Q: What is the target, and where does the binder sit? The starting design is a 78-residue minibinder.

Target sequence: MRTLTKLEEYVLLAILNLKENAYLVTIQEFLDKQAYNPLSFGTLHVLLRRLEHAELIKHYVGEATSKRGGKAIKYYELTKLGIEALKEIEKVNSAMWINFSELV

Starting binder: SFMSLRLKYIYEAEKIFLEKIKNGLFDSNEEIIREVRRGEKYFLERAQSEEEKDFARDLFEDFINYHLEKYRQKKEAQ

In silico complex, binder last:
Amino acid sequence: MRTLTKLEEYVLLAILNLKENAYLVTIQEFLDKQAYNPLSFGTLHVLLRRLEHAELIKHYVGEATSKRGGKAIKYYELTKLGIEALKEIEKVNSAMWINFSELV
Amino acid sequence: SFMSLRLKYIYEAEKIFLEKIKNGLFDSNEEIIREVRRGEKYFLERAQSEEEKDFARDLFEDFINYHLEKYRQKKEAQ
């Protein structure tokens, strides 16, 4: 598995934190709230497609509603591989930041 | 590549759609869907493989859902 970009990591973390409410707009809004640079639709679409192709996330289609013109929402969740990727990233980050808390 | 050029187009289209939503220039969900389907048709006519068509259909379905949600949020904020 190739190394994830920081942005890919943050998308996975957004999905983790949004739980059963992770879809393109809520992922975008979550990242914006964390003061990360706002992501365009196109950027986020490509990231989600890439992460799903890598089998780090999967989607399920929610119920279509008349309020949305009969279009169903594509919800995302982490796969086992997605969770393991985040655990590995956290492990490496902890090792690289080992003395930071002593500074502050 | 073909994917890179198509993403540049969708980025500019997103700016146009968000501006129209902000300014109240769409009358309905159906108008948004109709406008997006015209863009989708343009890409499908120019796609050179089933992979490119698949990408376009997936992209424009997400584009619809994204802008319908932004439109809903705008209406609810009024």
């Amino acid at each position: 598995m190739r190394t994830l970009t920081k942005l890919e990591e943050y998308v996975l973390l957004a999905i983790l934190n949004l739980k059963e409410n992770a879809y393109l707009v809520t992922i975008q809004e979550f990242l914006d709230k964390q003061a990360y640079n706002p992501l365009s639709f196109g950027t986020l679409h490509v990231l989600l497609r890439r992460l799903e192709h890598a089998e780090l996330i999967k989607h399920y289609v929610g119920e279509a509603t008349s309020k949305r013109g009969g279009k169903a929402i594509k919800y995302y969740e982490l796969t086992k591989l997605g969770i393991e990727a985040l655990k590995e990233i956290e492990k490496v980050n902890s090792a690289m930041w080992i003395n930071f808390s002593e500074l502050v | 590549s073909f994917m890179s050029l198509r993403l540049k187009y969708i980025y500019e289209a997103e700016k146009i759609f968000l501006e129209k939503i902000k300014n109240g220039l769409f009358d309905s969900n159906e108008e948004i869907i109709r406008e997006v389907r015209r863009g989708e048709k343009y890409f499908l006519e120019r796609a050179q493989s089933e992979e490119e068509k698949d990408f376009a259909r997936d992209l424009f379905e997400d584009f619809i859902n994204y802008h319908l949600e932004k439109y809903r949020q705008k209406k609810e904020a009024q």

A: The target is a protein containing a PadR transcription regulator N-terminal domain, from the Bacteroidota/Chlorobiota group. Its site spans helices bearing Val25, Phe41 and His45, adjoining strands, and a basic loop with Lys67, Arg68 and Lys71. All structures and outcomes here are computed predictions, not measurements.

Q: Taking the starting design as the reference, what does Y11F do?

A: It ranks lower. In binder helix 1, Phe11 keeps tyrosine's contact with target Ser40 and adds Gly42. Farther away, binder Tyr66 loses its hydrogen bond to target Gln28, so removing the hydroxyl may subtly shift the fit.

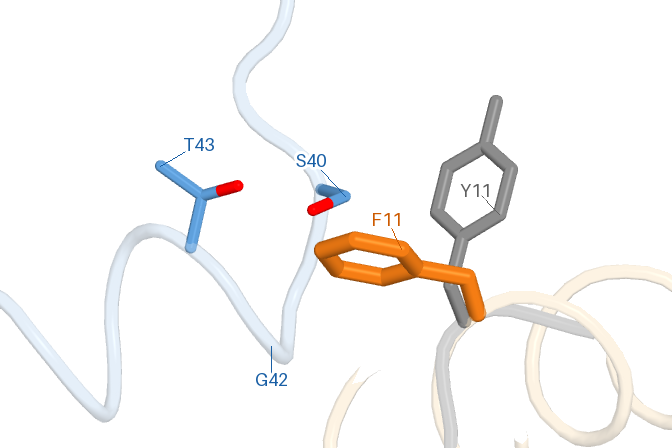
Y11F beside target Ser40, Gly42 and Thr43, with the old side chain gray, the new one orange and target residues blue. Only one of the repeated predictions is pictured each time, with dashes for its possible hydrogen bonds; some don't hold up in repeat predictions, and the text doesn't count them.

Q: What about L7M+K70F?

A: Predicted affinity falls sharply. In the reference, binder Leu7 rests against target Val46, and Lys70 in binder helix 3 hydrogen-bonds to target Gln28. The variant cannot be placed reliably, so its contacts cannot show which mutation is responsible.

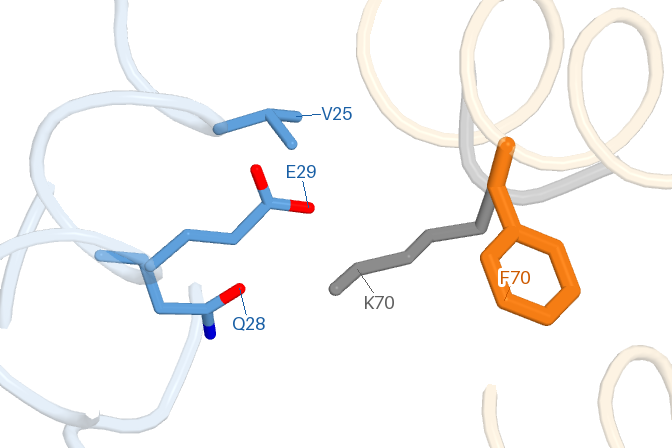
K70F laid onto the earlier design's pose, near target Val25, Gln28 and Glu29.

Q: And N65E+E69P?

A: This design ranks far lower, and its placement is uncertain. In the reference, binder Asn65 hydrogen-bonds to the backbone of target Ala72, while binder Glu69 engages target Tyr23, Val25 and Arg68. Proline lacks a backbone amide hydrogen and may distort helix 3, though its effect is not isolated.

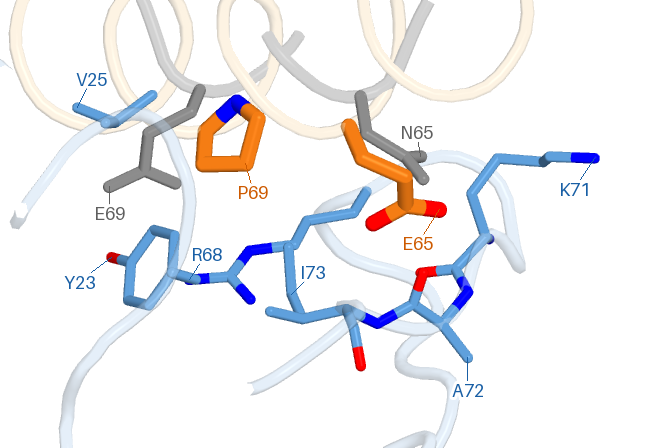
N65E+E69P laid onto the earlier design's pose, near target Tyr23, Val25, Arg68 and Ala72.

Q: How does R6L fare?

A: It comes out ahead in the prediction and becomes the reference. Neither residue at this helix 1 position makes lasting contact with the target, and binder Tyr66 and Lys70 lose their hydrogen bonds to target Gln28. The contacts do not explain the gain.

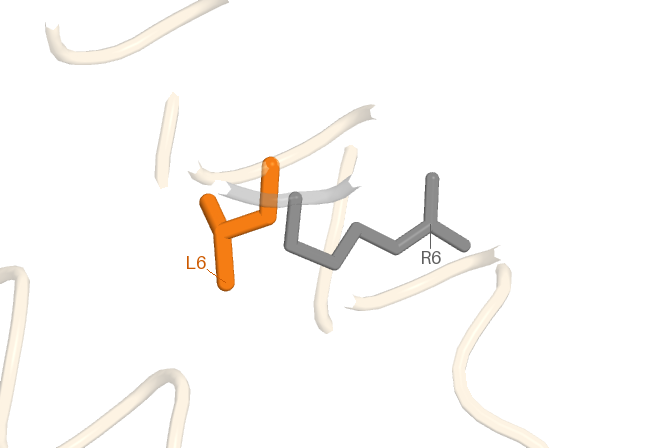
R6L, with no target residue near enough to draw.

Q: What happens with D54Q+D62E+N65D?

A: Predicted affinity is about unchanged, so the reference stays. In binder helix 3, Gln54 gives up a faint contact with target Arg49. Binder Glu62 keeps the hydrogen bond to target His45 but trades the Lys74 salt bridge for a hydrogen bond to Tyr76. Binder Asp65 pairs with target Lys71 and meets Ile73. Gains and losses may cancel.

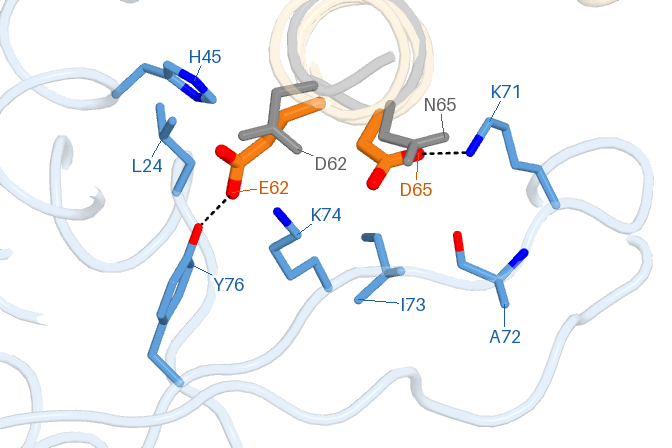
D62E+N65D among target His45, Lys71, Ile73, Lys74 and Tyr76.

Q: What does E69V do?

A: It ranks about level and is not kept. Binder Val69 still lies against target Tyr23 and Val25, without glutamate's hydrogen bond to Tyr23 or salt bridge to Arg68. Binder Tyr66 regains target Gln28. Nonpolar contact seems sufficient at position 69.

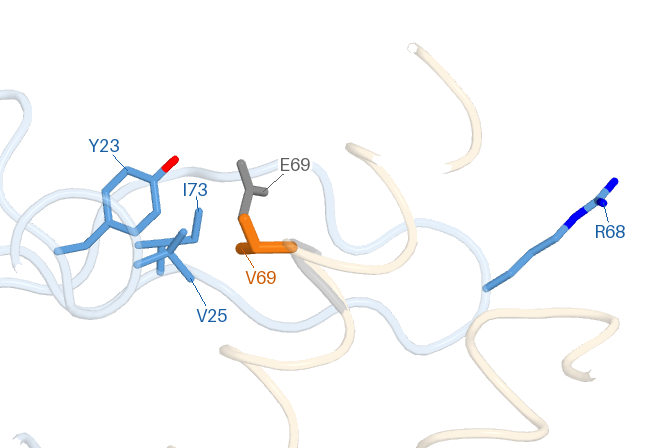
E69V beside target Tyr23, Val25, Arg68 and Ile73.

Q: And G24N?

A: The ranking hardly moves, and the reference stands. This binder loop position has no persistent target contact as either glycine or asparagine.

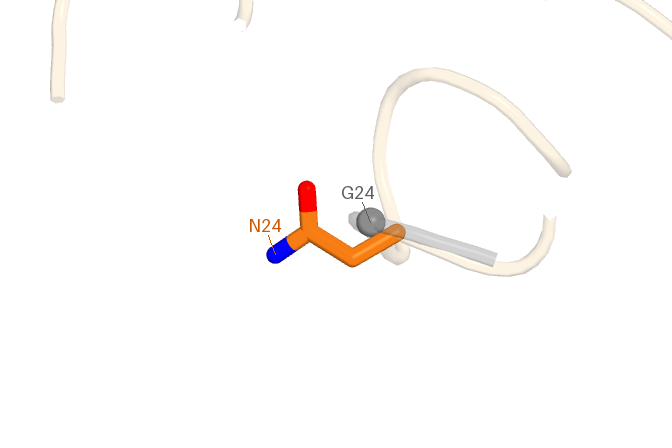
G24N, with no target residue within drawing range.

Q: How about F43W+E69V+R72Q?

A: Predicted affinity rises, and all three mutations carry forward. Binder Arg72 sits near target Arg68, a like charge, whereas neutral Gln72 just grazes target Lys67. Binder Val69 keeps the contact with target Tyr23 and Val25, and position 43 in binder helix 2 stays off the interface. Since E69V alone changes little, relief of repulsion is plausible, but Trp43 or the combination could also matter.

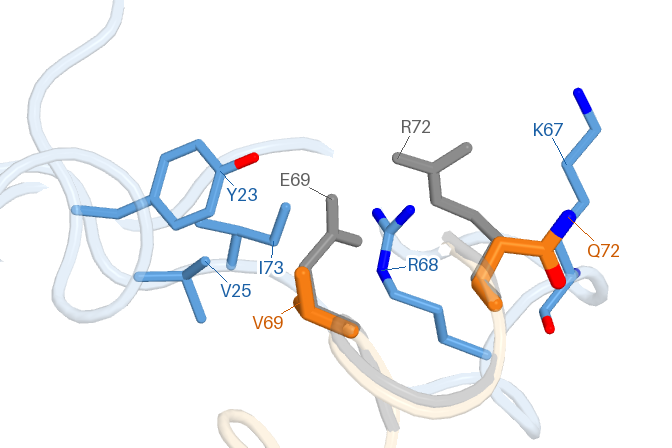
E69V+R72Q near target Tyr23, Val25, Lys67 and Arg68.

Q: What comes of D62L+L68Y+V69F?

A: It comes out far behind in the prediction, with no dependable bound arrangement. In the reference, binder Asp62 hydrogen-bonds to target His45 and pairs with Lys74, neither of which a leucine side chain can do. Binder Leu68 lies along target Arg68 and Lys71, and binder Val69 against target Tyr23 and Val25. Larger rings might crowd those spots, but the causes cannot be separated.

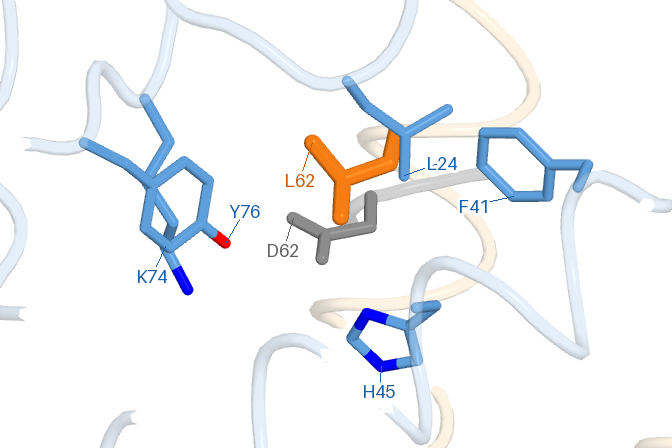
D62L among target Leu24, Phe41, His45, Lys74 and Tyr76.

Q: And I10F+E14L+I64E?

A: Predicted affinity is much lower. Binder positions 10 and 14 in helix 1 still touch target Phe41, but Leu14 loses glutamate's hydrogen bond to that residue's backbone and its contact with target Ser40. Binder Glu64 replaces packing against target Lys71 with a hydrogen bond to its backbone. Leaving the Phe41 backbone without its polar partner is one possible cost.

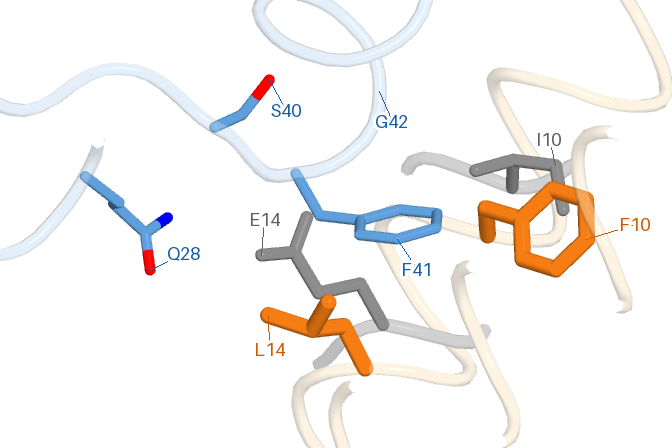
I10F+E14L beside target Gln28, Ser40, Phe41 and Gly42.

Q: What does E61S+Y66G do?

A: The design ranks much lower. Binder Ser61 cannot keep glutamate's salt bridge to target Lys71. Binder Tyr66 spreads over target Val25, Gln28 and Phe41, while glycine only brushes Val25. Lost packing, lost charge pairing and a more flexible helix 3 could all contribute.

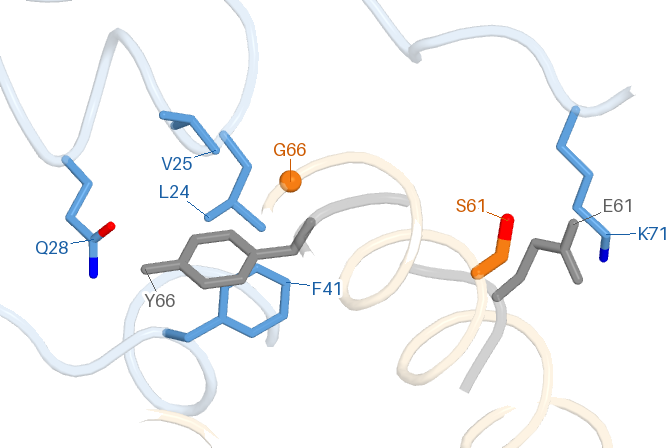
E61S+Y66G near target Val25, Gln28, Phe41 and Lys71.

Q: How does V36A compare?

A: It comes out roughly even and is not adopted. Neither side chain at this helix 2 position holds a target contact. Binder Ile64 slips away from target Lys71 without evident cost.

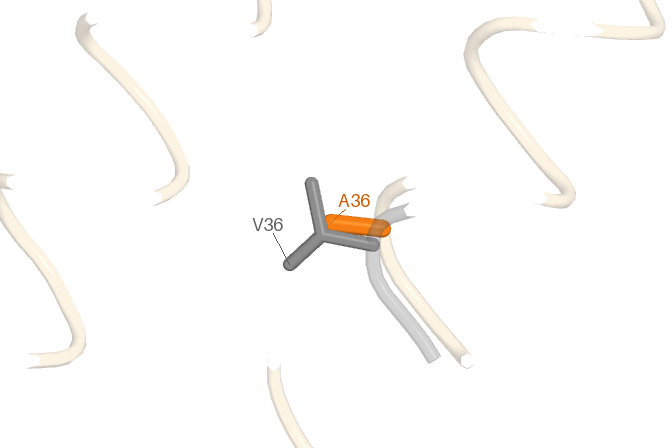
V36A, with no target residue close enough to show.

Q: And F63M?

A: Predicted affinity stays about the same, so the reference keeps Phe63. Methionine reaches target Phe41 from helix 3 just as phenylalanine does, suggesting that this contact does not require an aromatic ring.

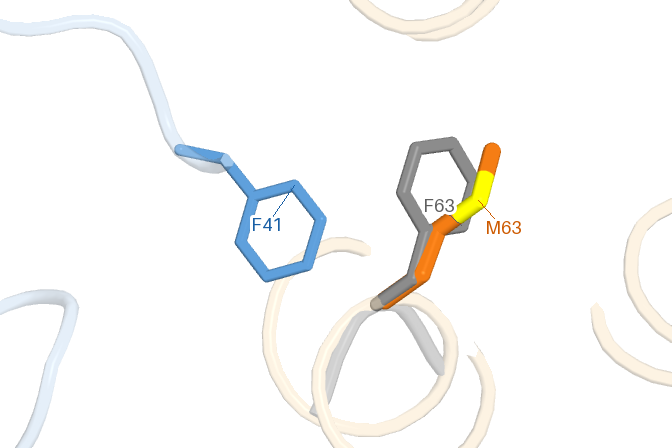
F63M beside target Phe41.

Q: What about N65V+Y71F?

A: It ranks higher and becomes the reference. Binder Val65 trades asparagine's hydrogen bond to the target Ala72 backbone for packing against Ile73. Binder position 71, also in helix 3, stays out of regular contact. Matching valine with a nonpolar isoleucine may explain the gain, although neither mutation appears alone.

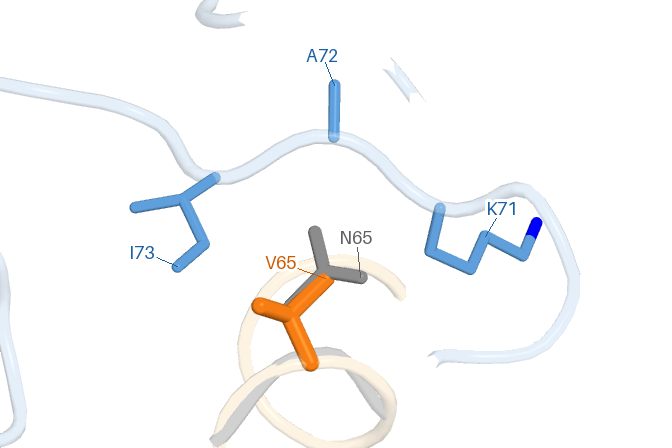
N65V beside target Lys71, Ala72 and Ile73.

Q: What does L7M do by itself?

A: The rank is essentially unchanged, and Leu7 stays. Binder Met7 retains contact with target Val46 and also reaches Gly42. This tolerance points toward K70F as the trouble in L7M+K70F, though the reference has changed in between.

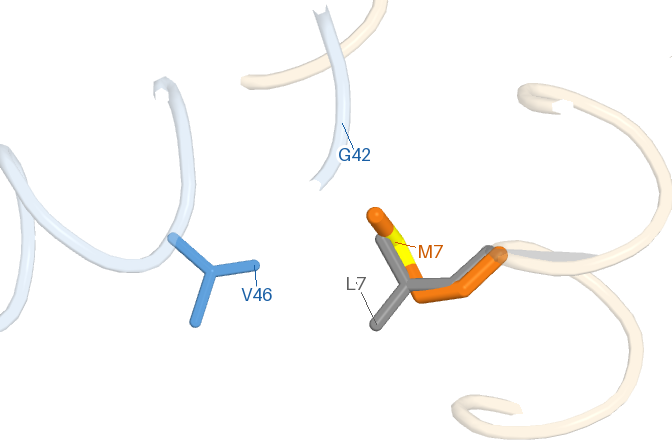
L7M near target Gly42 and Val46.

Q: How does I33M+Y66F fare?

A: It is about level in the prediction and is not carried forward. Binder Phe66 still covers target Val25, Gln28 and Phe41, but loses Leu24 and the Gln28 hydrogen bond. From binder helix 2, Met33 makes fuller contact with target Lys71 than isoleucine does. The tyrosine hydroxyl seems dispensable, unless Met33 compensates.

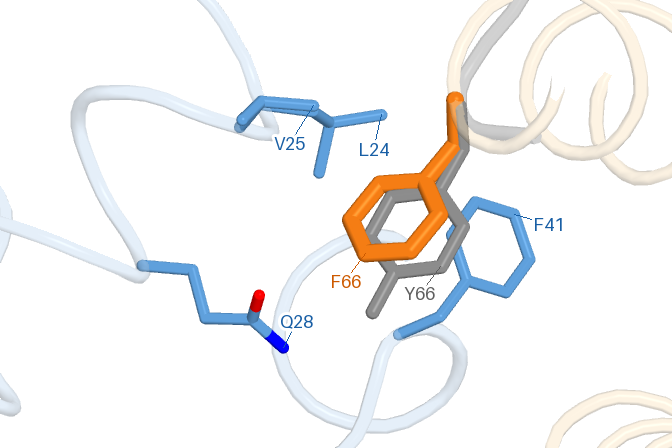
Y66F among target Leu24, Val25, Gln28 and Phe41.

Q: And L68A+V69N?

A: Predicted affinity falls. The shorter binder Ala68 keeps target Arg68 but no longer reaches Lys71. Polar binder Asn69 keeps target Val25 but loses Tyr23 and Ile73, and binder Val65 also parts from Ile73. Thinner nonpolar packing along helix 3 is a likely reason.

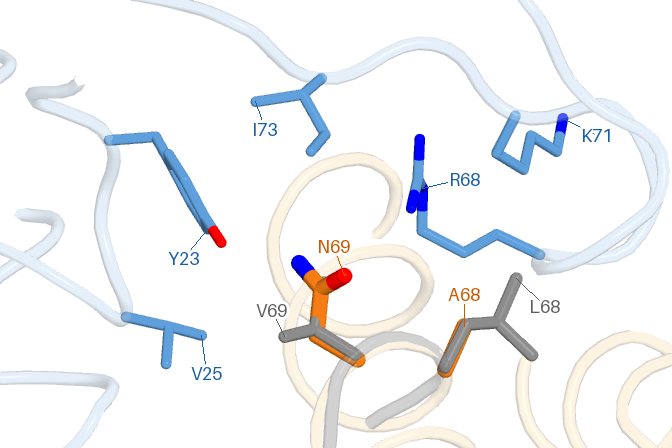
L68A+V69N near target Tyr23, Val25, Arg68, Lys71 and Ile73.

Q: What happens with L7V+L59D?

A: It ranks far lower. Binder Val7 preserves the contact with target Val46. In binder helix 3, Asp59 gains a hydrogen bond to target His45 and a salt bridge to Arg49, but loses leucine's contact with Phe41. Those polar bonds may not repay the cost of putting a charge beside a hydrophobic patch, though Val7 could contribute too.

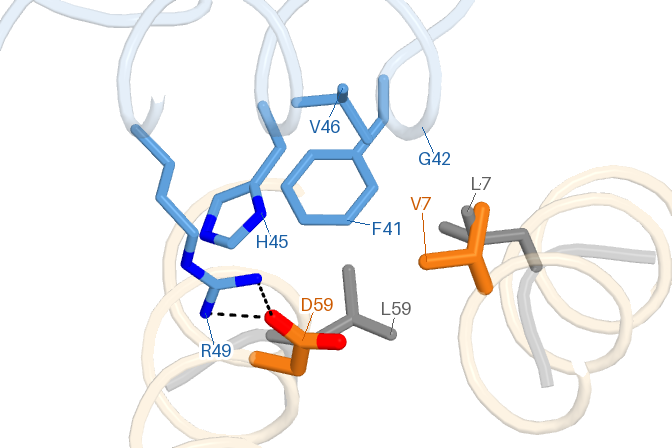
L7V+L59D beside target Phe41, His45, Val46 and Arg49.

Q: Which design is best overall?

A: The one carrying R6L+F43W+N65V+E69V+Y71F+R72Q. It ranks far higher than the start, and its interface is predicted with confidence.

Final binder: SFMSLLLKYIYEAEKIFLEKIKNGLFDSNEEIIREVRRGEKYWLERAQSEEEKDFARDLFEDFIVYHLVKFQQKKEAQ

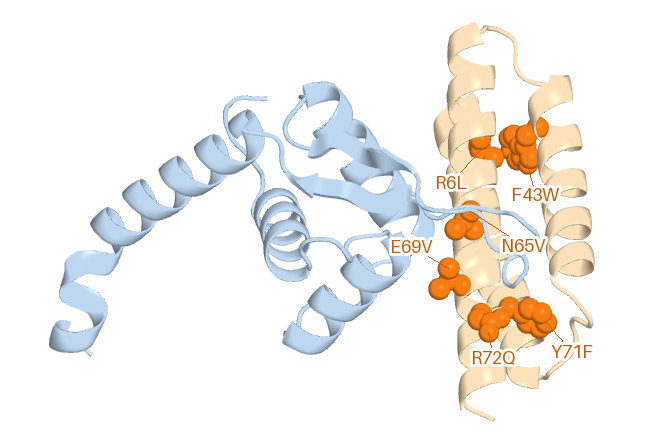
The whole final complex, with the target pale blue, the binder pale orange and side chains that differ from the start as orange spheres.

Q: What does this target want from a binder?

A: The predictions favor nonpolar side chains around target Phe41, supplied by binder Ile10, Leu59, Phe63 and Tyr66. Methionine is tolerated at 63, and apparently phenylalanine at 66. Along helix 3, they favor valines at 65 and 69 against the patch formed by target Tyr23, Val25 and Ile73, with binder Leu68 lying along the basic loop. Leucine or methionine at binder position 7 covers target Val46, and tyrosine is preferred to phenylalanine at binder position 11.

The favored designs also keep acidic groups where the target offers partners: binder Glu14 at the target Phe41 backbone, and binder Asp58, Glu61 and Asp62 facing target His45, Arg49, Lys71 and Lys74. A neutral residue at binder position 72 may suit the nearby target Arg68. Positions off the interface can matter too, as R6L shows.

The predictions disfavor designs with proline or glycine in the contacting part of helix 3, aspartate at binder position 59, leucine at 14 or 62, or aromatic rings at 68 to 70. Each of these warnings comes from combined mutations, so the blame on any single residue remains an inference.